The binder in this run covers a patch of helices and loops on a nucleotidyltransferase from Cytophagales, a surface that mixes aromatic rings and prolines with charged side chains. The binder itself is a 71-residue minibinder that presents a set of strands to that patch.

Target sequence: MEYNRAILDIFAIFNSSSVNYLIVGGTAVAYYGYSRKSTNNAGKATNKPDLDFWYNPSYENYFKLLNALEQLGKDVTEYREDPSPDPKNSFFRLEFDDYTLDLLPRIKAPLKFNASFAKKNISQYEDIEIPFISLEDLIQDKETFPRQKDINDIEHLRKF

Starting binder: MIKEEVKRYKAKRPDGTIKNVTAYGRKVKNKIYIYIDDNDDESVEKFTLEEIKNLDEETLKTVEEIIAYLQ

A model of the two together, with the target as the first chain:
Amino acid sequence: MEYNRAILDIFAIFNSSSVNYLIVGGTAVAYYGYSRKSTNNAGKATNKPDLDFWYNPSYENYFKLLNALEQLGKDVTEYREDPSPDPKNSFFRLEFDDYTLDLLPRIKAPLKFNASFAKKNISQYEDIEIPFISLEDLIQDKETFPRQKDINDIEHLRKF
Amino acid sequence: MIKEEVKRYKAKRPDGTIKNVTAYGRKVKNKIYIYIDDNDDESVEKFTLEEIKNLDEETLKTVEEIIAYLQ
Repeated sequence: MEYNRAILDIFAIFNSSSVNYLIVGGTAVAYYGYSRKSTNNAGKATNKPDLDFWYNPSYENYFKLLNALEQLGKDVTEYREDPSPDPKNSFFRLEFDDYTLDLLPRIKAPLKFNASFAKKNISQYEDIEIPFISLEDLIQDKETFPRQKDINDIEHLRKF
Repeated sequence: MIKEEVKRYKAKRPDGTIKNVTAYGRKVKNKIYIYIDDNDDESVEKFTLEEIKNLDEETLKTVEEIIAYLQ
């Protein structure tokens, strides 16, 4: 897989901030040998990458995530000072000119983060570790309430 | 200023099983907030200082150490 520098900086910042996370969605599908263009909800192809990170929704990891978002340029003061954070229901979407980053406290499949994290596939790109959801868990997530593109993804993924 | 502390420990559930727990404390504008993550079932609970009196013995001991550090 090829990553542009902006995406590599995200991985590096998350690693240096000690955020526990897993790459899911279309980027994980591409990692396992099948790539498709990003599409909008109407099924139209786009050129803008859509990155989906499933993060550990523990309180400790949540505040590490806020540190990483601050390094990515987000003003996180409101979240840091919230006396009643709710990480399990905290979804983030960061829109950039050339990519979208979605941060998810859960995925569609009824999987627990720590169990999936123990099964992760770590890819090395240069000196950057990139943690992917396991193939088994990726397929299970795609099988949960699948759209047509999820069915297509499952067909290709099962060839491995 | 935000001050924080984290401790990881093992505690026994009422049914005798062992849980792996993370206790996380934050001091925000002179108020202390305690968060308890049961890492095995991924449940999280939020406590005020008044509510901590009813915690299991191992959690209460750990939380008291965090509070002492944050004060």

Every structure and binding effect here is computed, and none has been measured. Each round tests an edit to the binder against the incumbent, the best design so far, beginning with the starting sequence.

## Round 1: Y33W

Q: What would you expect Y33W to do to binding, if anything?

A: Probably nothing, the prediction says. Y33, on the binder's third strand, rests against the target's P83, and tryptophan does the same. Both offer a flat aromatic face to the proline, and the larger ring finds no new partner. The incumbent stays.

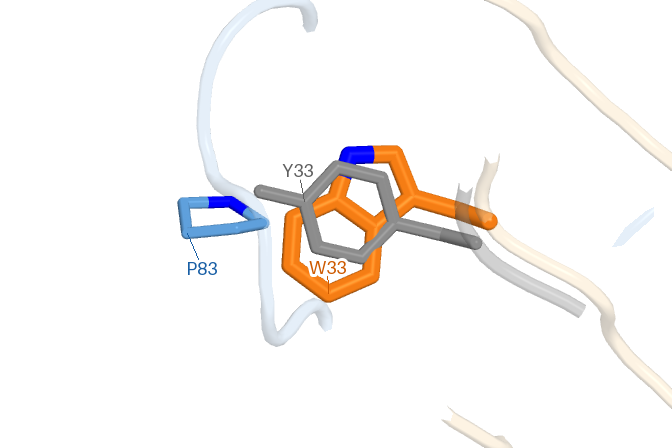
Y33W beside the target's P83, with the old side chain in gray, the new one in orange and target residues in blue. Throughout, dashed lines are the polar contacts of just the one model drawn; a bond that most other predictions lack is treated as absent in the text.

## Round 2: D37L

Q: Judge the D37L variant: does binding drop?

A: Yes, it is predicted to drop. D37, also on strand three, sits against the target's S58 and Y59 and hydrogen-bonds to the Y59 backbone. With leucine, no reliable bound structure emerges. A greasy side chain may be a poor neighbor for exposed polar backbone, so D37 remains.

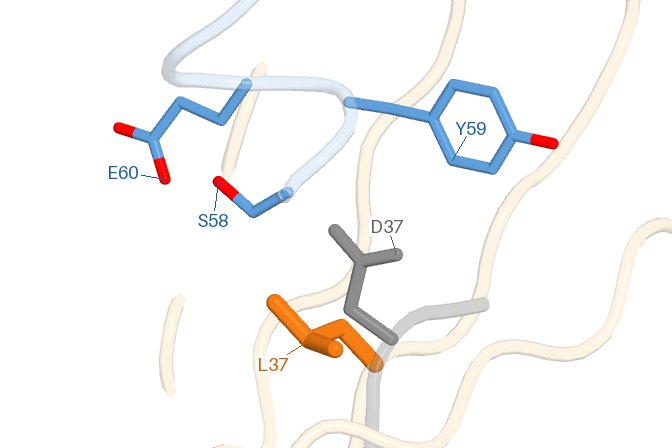
D37L with the target's S58, Y59 and E60.

## Round 3: D40E

Q: Does D40E do anything to binding at all?

A: Not really; it is modelled as neutral. Neither acid makes a lasting target contact from this binder loop. Nearby, the binder's D37 loses its hydrogen bond to the target's Y59 backbone, at no apparent cost. The edit is set aside.

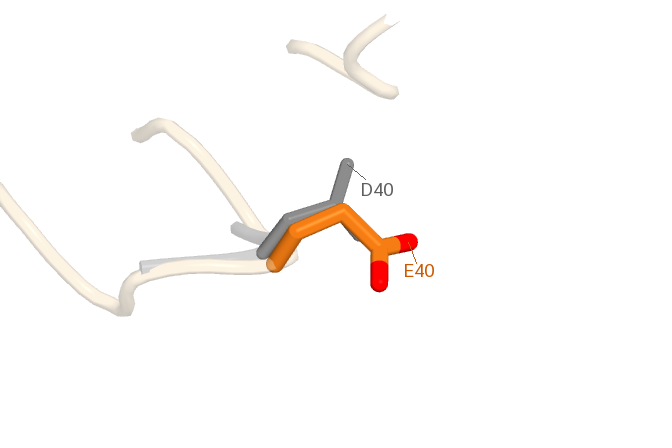
D40E, with no target residue near enough to be drawn.

## Round 4: R26E

Q: Is binding impaired by R26E?

A: Yes, the prediction has it impaired. R26, on the binder's second strand, lies against the target's F63 and donates a hydrogen bond to the backbone of its R80. Glutamate leaves the binding pose uncertain. It is shorter, cannot donate that bond and reverses the charge, and this round cannot separate those effects. R26 stays.

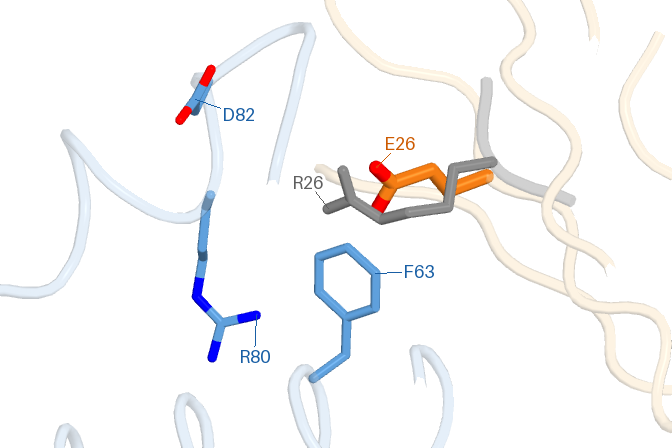
R26E with the target's F63, R80 and D82.

## Round 5: R26H

Q: How would you rate R26H as a change to binding?

A: Neutral, most likely, going by the model. Histidine keeps the contact with the target's F63 but gives up the hydrogen bond to the R80 backbone. That bond therefore looks dispensable, at least when a compact polar ring can meet the phenylalanine. The incumbent keeps its arginine.

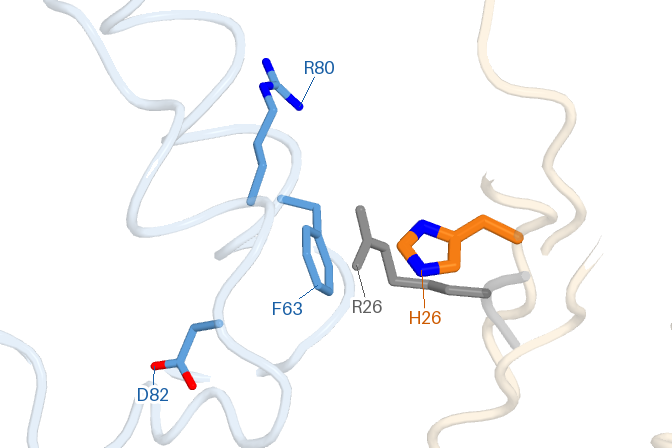
R26H with the target's F63, R80 and D82.

## Round 6: Y33N

Q: What effect, if any, would you expect from Y33N?

A: Probably none on predicted binding. The small amide loses steady contact with the target's P83. Meanwhile the binder's Y24 reaches the target's E60, binder D41 forms a salt bridge with target K112, and binder R8 moves away from the like-charged target K64. Either these shifts compensate or the proline contact matters little. Y33 is retained.

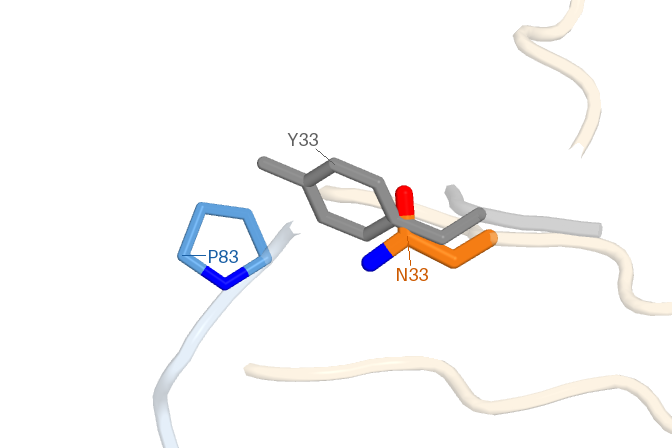
Y33N beside the target's P83.

## Round 7: D37N

Q: Consider the D37N variant: does binding fall?

A: No, it holds steady in the prediction. Asparagine still touches the target's S58 but loses both the packing and the hydrogen bond with Y59. The binder's Y24 and R8 shift as in round 6. Read alongside leucine, this suggests that position 37 needs polarity more than charge. The incumbent is unchanged.

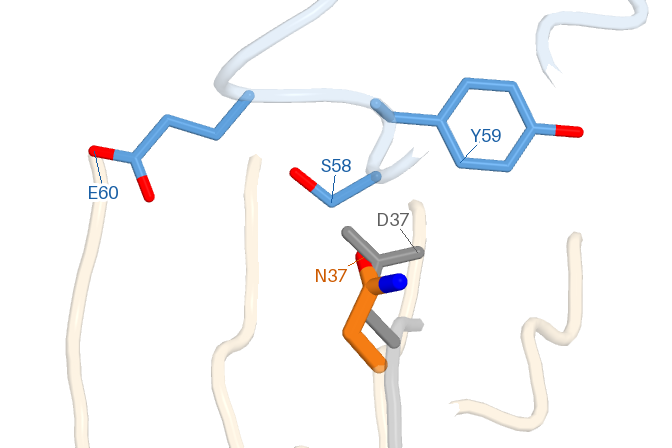
D37N with the target's S58, Y59 and E60.

## Round 8: R26A

Q: Does R26A make any difference to binding?

A: Yes, it is computed to weaken it, and the binder has no dependable placement. A methyl group is probably too short to cover the target's F63 as arginine and histidine do. The edit is discarded.

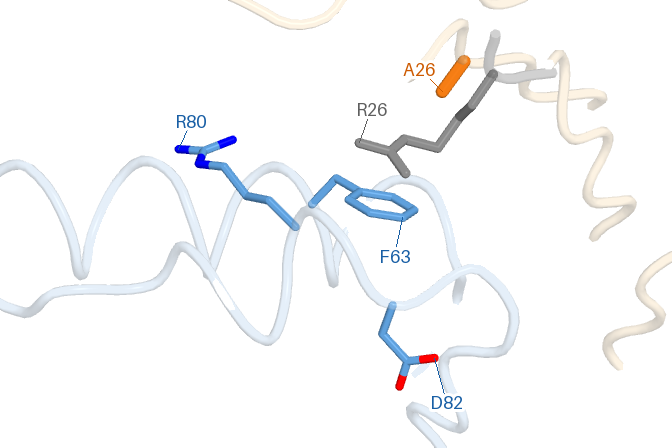
R26A with the target's F63, R80 and D82.

## Round 9: R26W

Q: Does binding suffer with R26W?

A: Yes, it is expected to suffer. Tryptophan could in principle stack on the target's F63, yet the modelled complex is too uncertain to read. Since histidine is tolerated, the double ring may be too bulky or too hydrophobic here. Arginine remains.

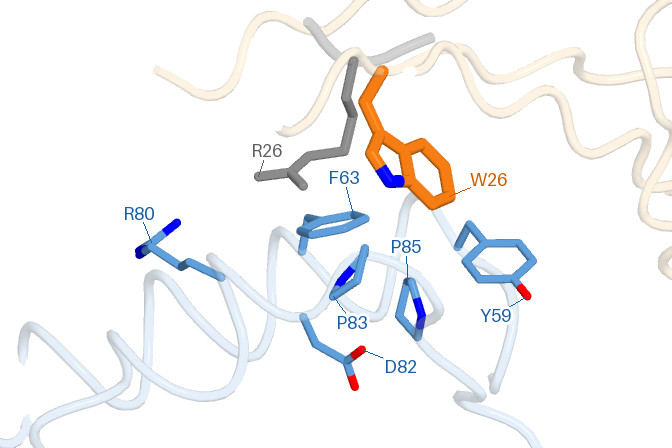
R26W with the target's Y59, F63, R80, D82, P83 and P85.

## Round 10: R26M

Q: How does R26M rate as an edit for binding?

A: Harmful, most likely, according to the prediction. Methionine mimics arginine's flexible stalk without its polar tip, and again no trustworthy pose results. Together, the variants suggest that this site wants both reach toward the target's F63 and a polar, nonacidic group. R26 carries on.

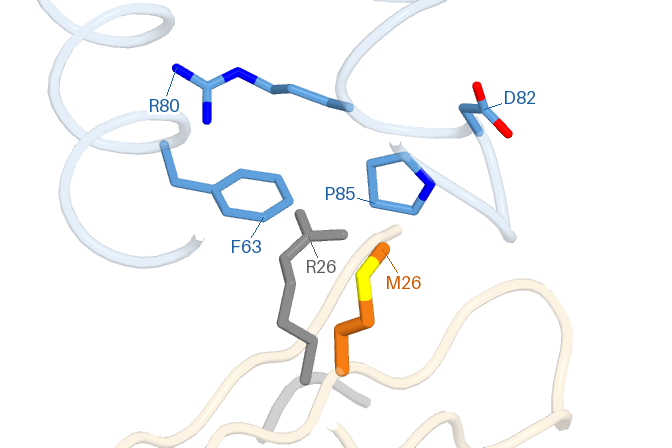
R26M with the target's F63, R80, D82 and P85.

## Round 11: S43E

Q: What do you think S43E does to the strength of binding?

A: Probably nothing, as modelled. S43, on the binder's fourth strand, only grazes the target's K88. Glutamate might pair with a lysine, but it too just brushes past, forming no salt bridge. The edit is not kept.

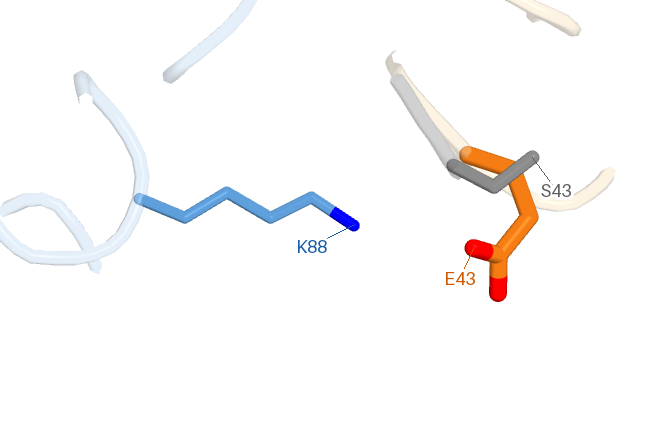
S43E beside the target's K88.

## Round 12: N39R

Q: Judge N39R: does binding to the target decline?

A: No, predicted binding stays level. This binder loop residue hydrogen-bonds to the target's N114 through its own backbone, and arginine preserves that bond. A main-chain contact can often survive a very different side chain. The incumbent stands.

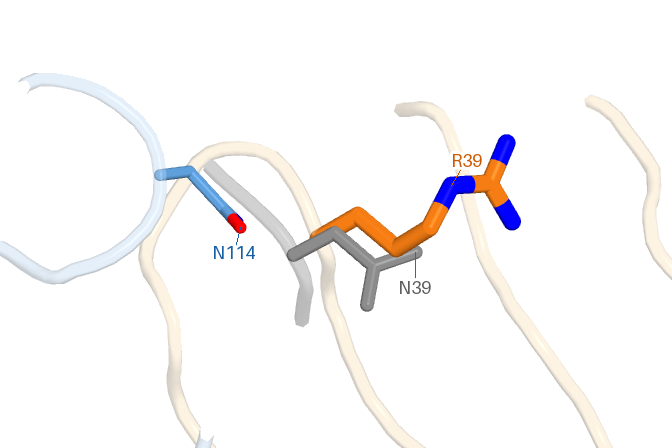
N39R beside the target's N114.

## Round 13: V44T

Q: Does V44T affect binding at all?

A: Yes, it is predicted to strengthen it. On the binder's fourth strand, valine and threonine both pack against the target's Y59 and K88, so the contacts do not explain the gain. Threonine keeps the branched shape while swapping a methyl for a hydroxyl, which may suit these partly polar neighbors. The V44T design becomes the incumbent.

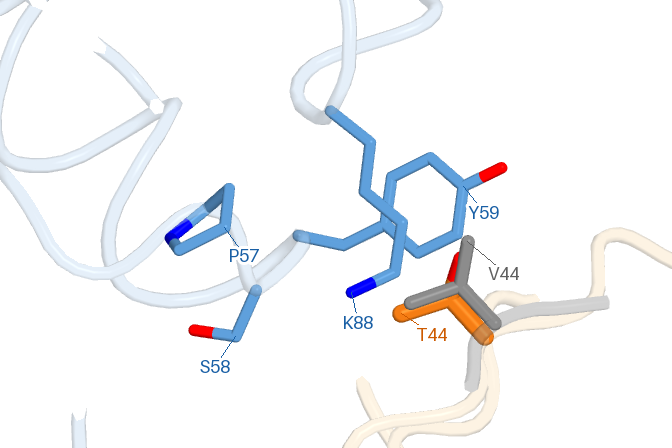
V44T with the target's P57, S58, Y59 and K88.

## Round 14: I2Q

Q: Is binding impaired by adding I2Q?

A: No, the model has it preserved. I2, near the binder's N-terminus, leans on the target's R80, whereas glutamine hardly reaches it. Elsewhere, the binder's K46 gains contact with the target's S84. The isoleucine's packing seems to be peripheral, and the incumbent remains V44T alone.

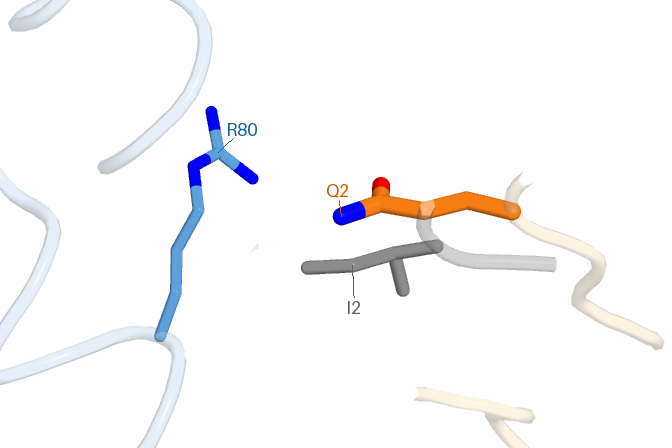
I2Q beside the target's R80.

## Round 15: Y35W

Q: What rating would you give Y35W for binding?

A: Harmful, most likely, on this prediction. Y35, on the binder's third strand, nestles against the target's Y59 and P85. With tryptophan, the model cannot place the binder with confidence. The larger ring may not fit that space, or the tyrosine hydroxyl may be missed. Y35 is kept.

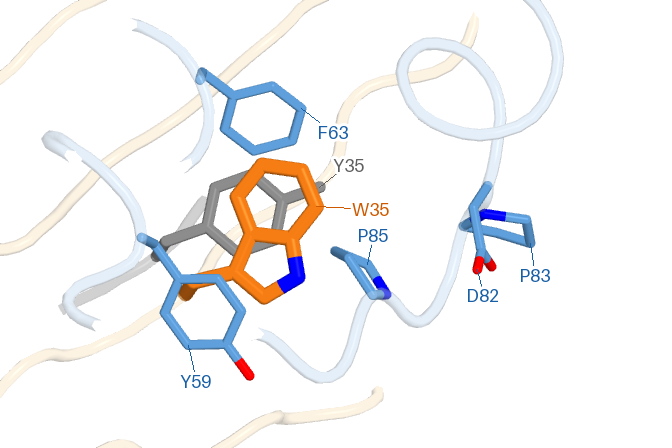
Y35W with the target's Y59, F63, D82, P83 and P85.

## Round 16: Y24I

Q: What would you expect Y24I to do to binding, if anything?

A: Probably strengthen it, and by a large predicted margin. In the incumbent, Y24 on the binder's second strand packs only against the target's F63, while isoleucine meets Y59, E60 and F63 together. Its compact, branched shape plausibly lets the strand settle more snugly against that helix. The binder's K46 also picks up the target's S84, and binder D37 comes near the like-charged target E60 without erasing the gain. This design becomes the incumbent.

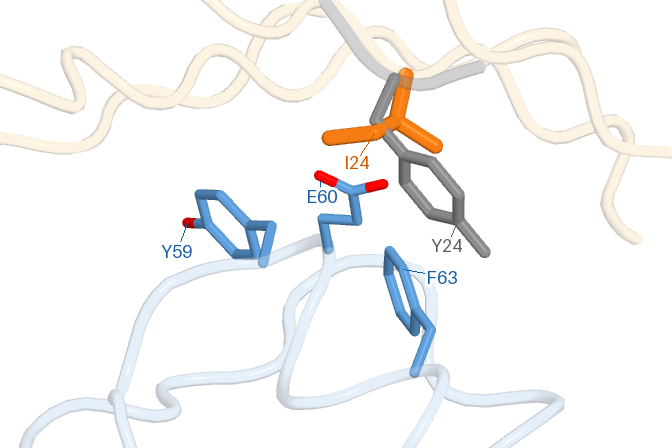
Y24I with the target's Y59, E60 and F63.

## What this target wants

The best design is Y24I/V44T, predicted to bind far better than the start, with a confidently modelled interface.

Final binder: MIKEEVKRYKAKRPDGTIKNVTAIGRKVKNKIYIYIDDNDDESTEKFTLEEIKNLDEETLKTVEEIIAYLQ

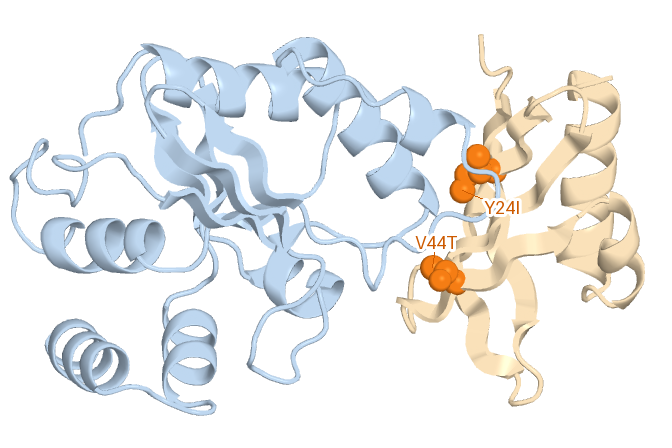
The whole final complex, with the target in pale blue, the binder in pale orange and the side chains that differ from the start as orange spheres.

The predictions favor a close fit around the target's Y59 and F63. On the binder, that means a compact, branched hydrophobe at 24, threonine over valine at 44, and tyrosine at 35, which in the final model touches both rings and P85 and hydrogen-bonds to the P83 backbone. Position 26 does best with arginine or histidine against F63, and 37 with a small polar side chain such as aspartate or asparagine.

Around that core, the binder's R8 forms a salt bridge with the target's E60, and binder E42 hydrogen-bonds to the target's K88, F113 and N114, though neither is tested by an edit. Binder positions 2, 33, 39, 40 and 43 tolerate the substitutions tried but gain nothing from them. The predictions argue against leucine at 37, tryptophan at 35, and glutamate, alanine, methionine or tryptophan at 26.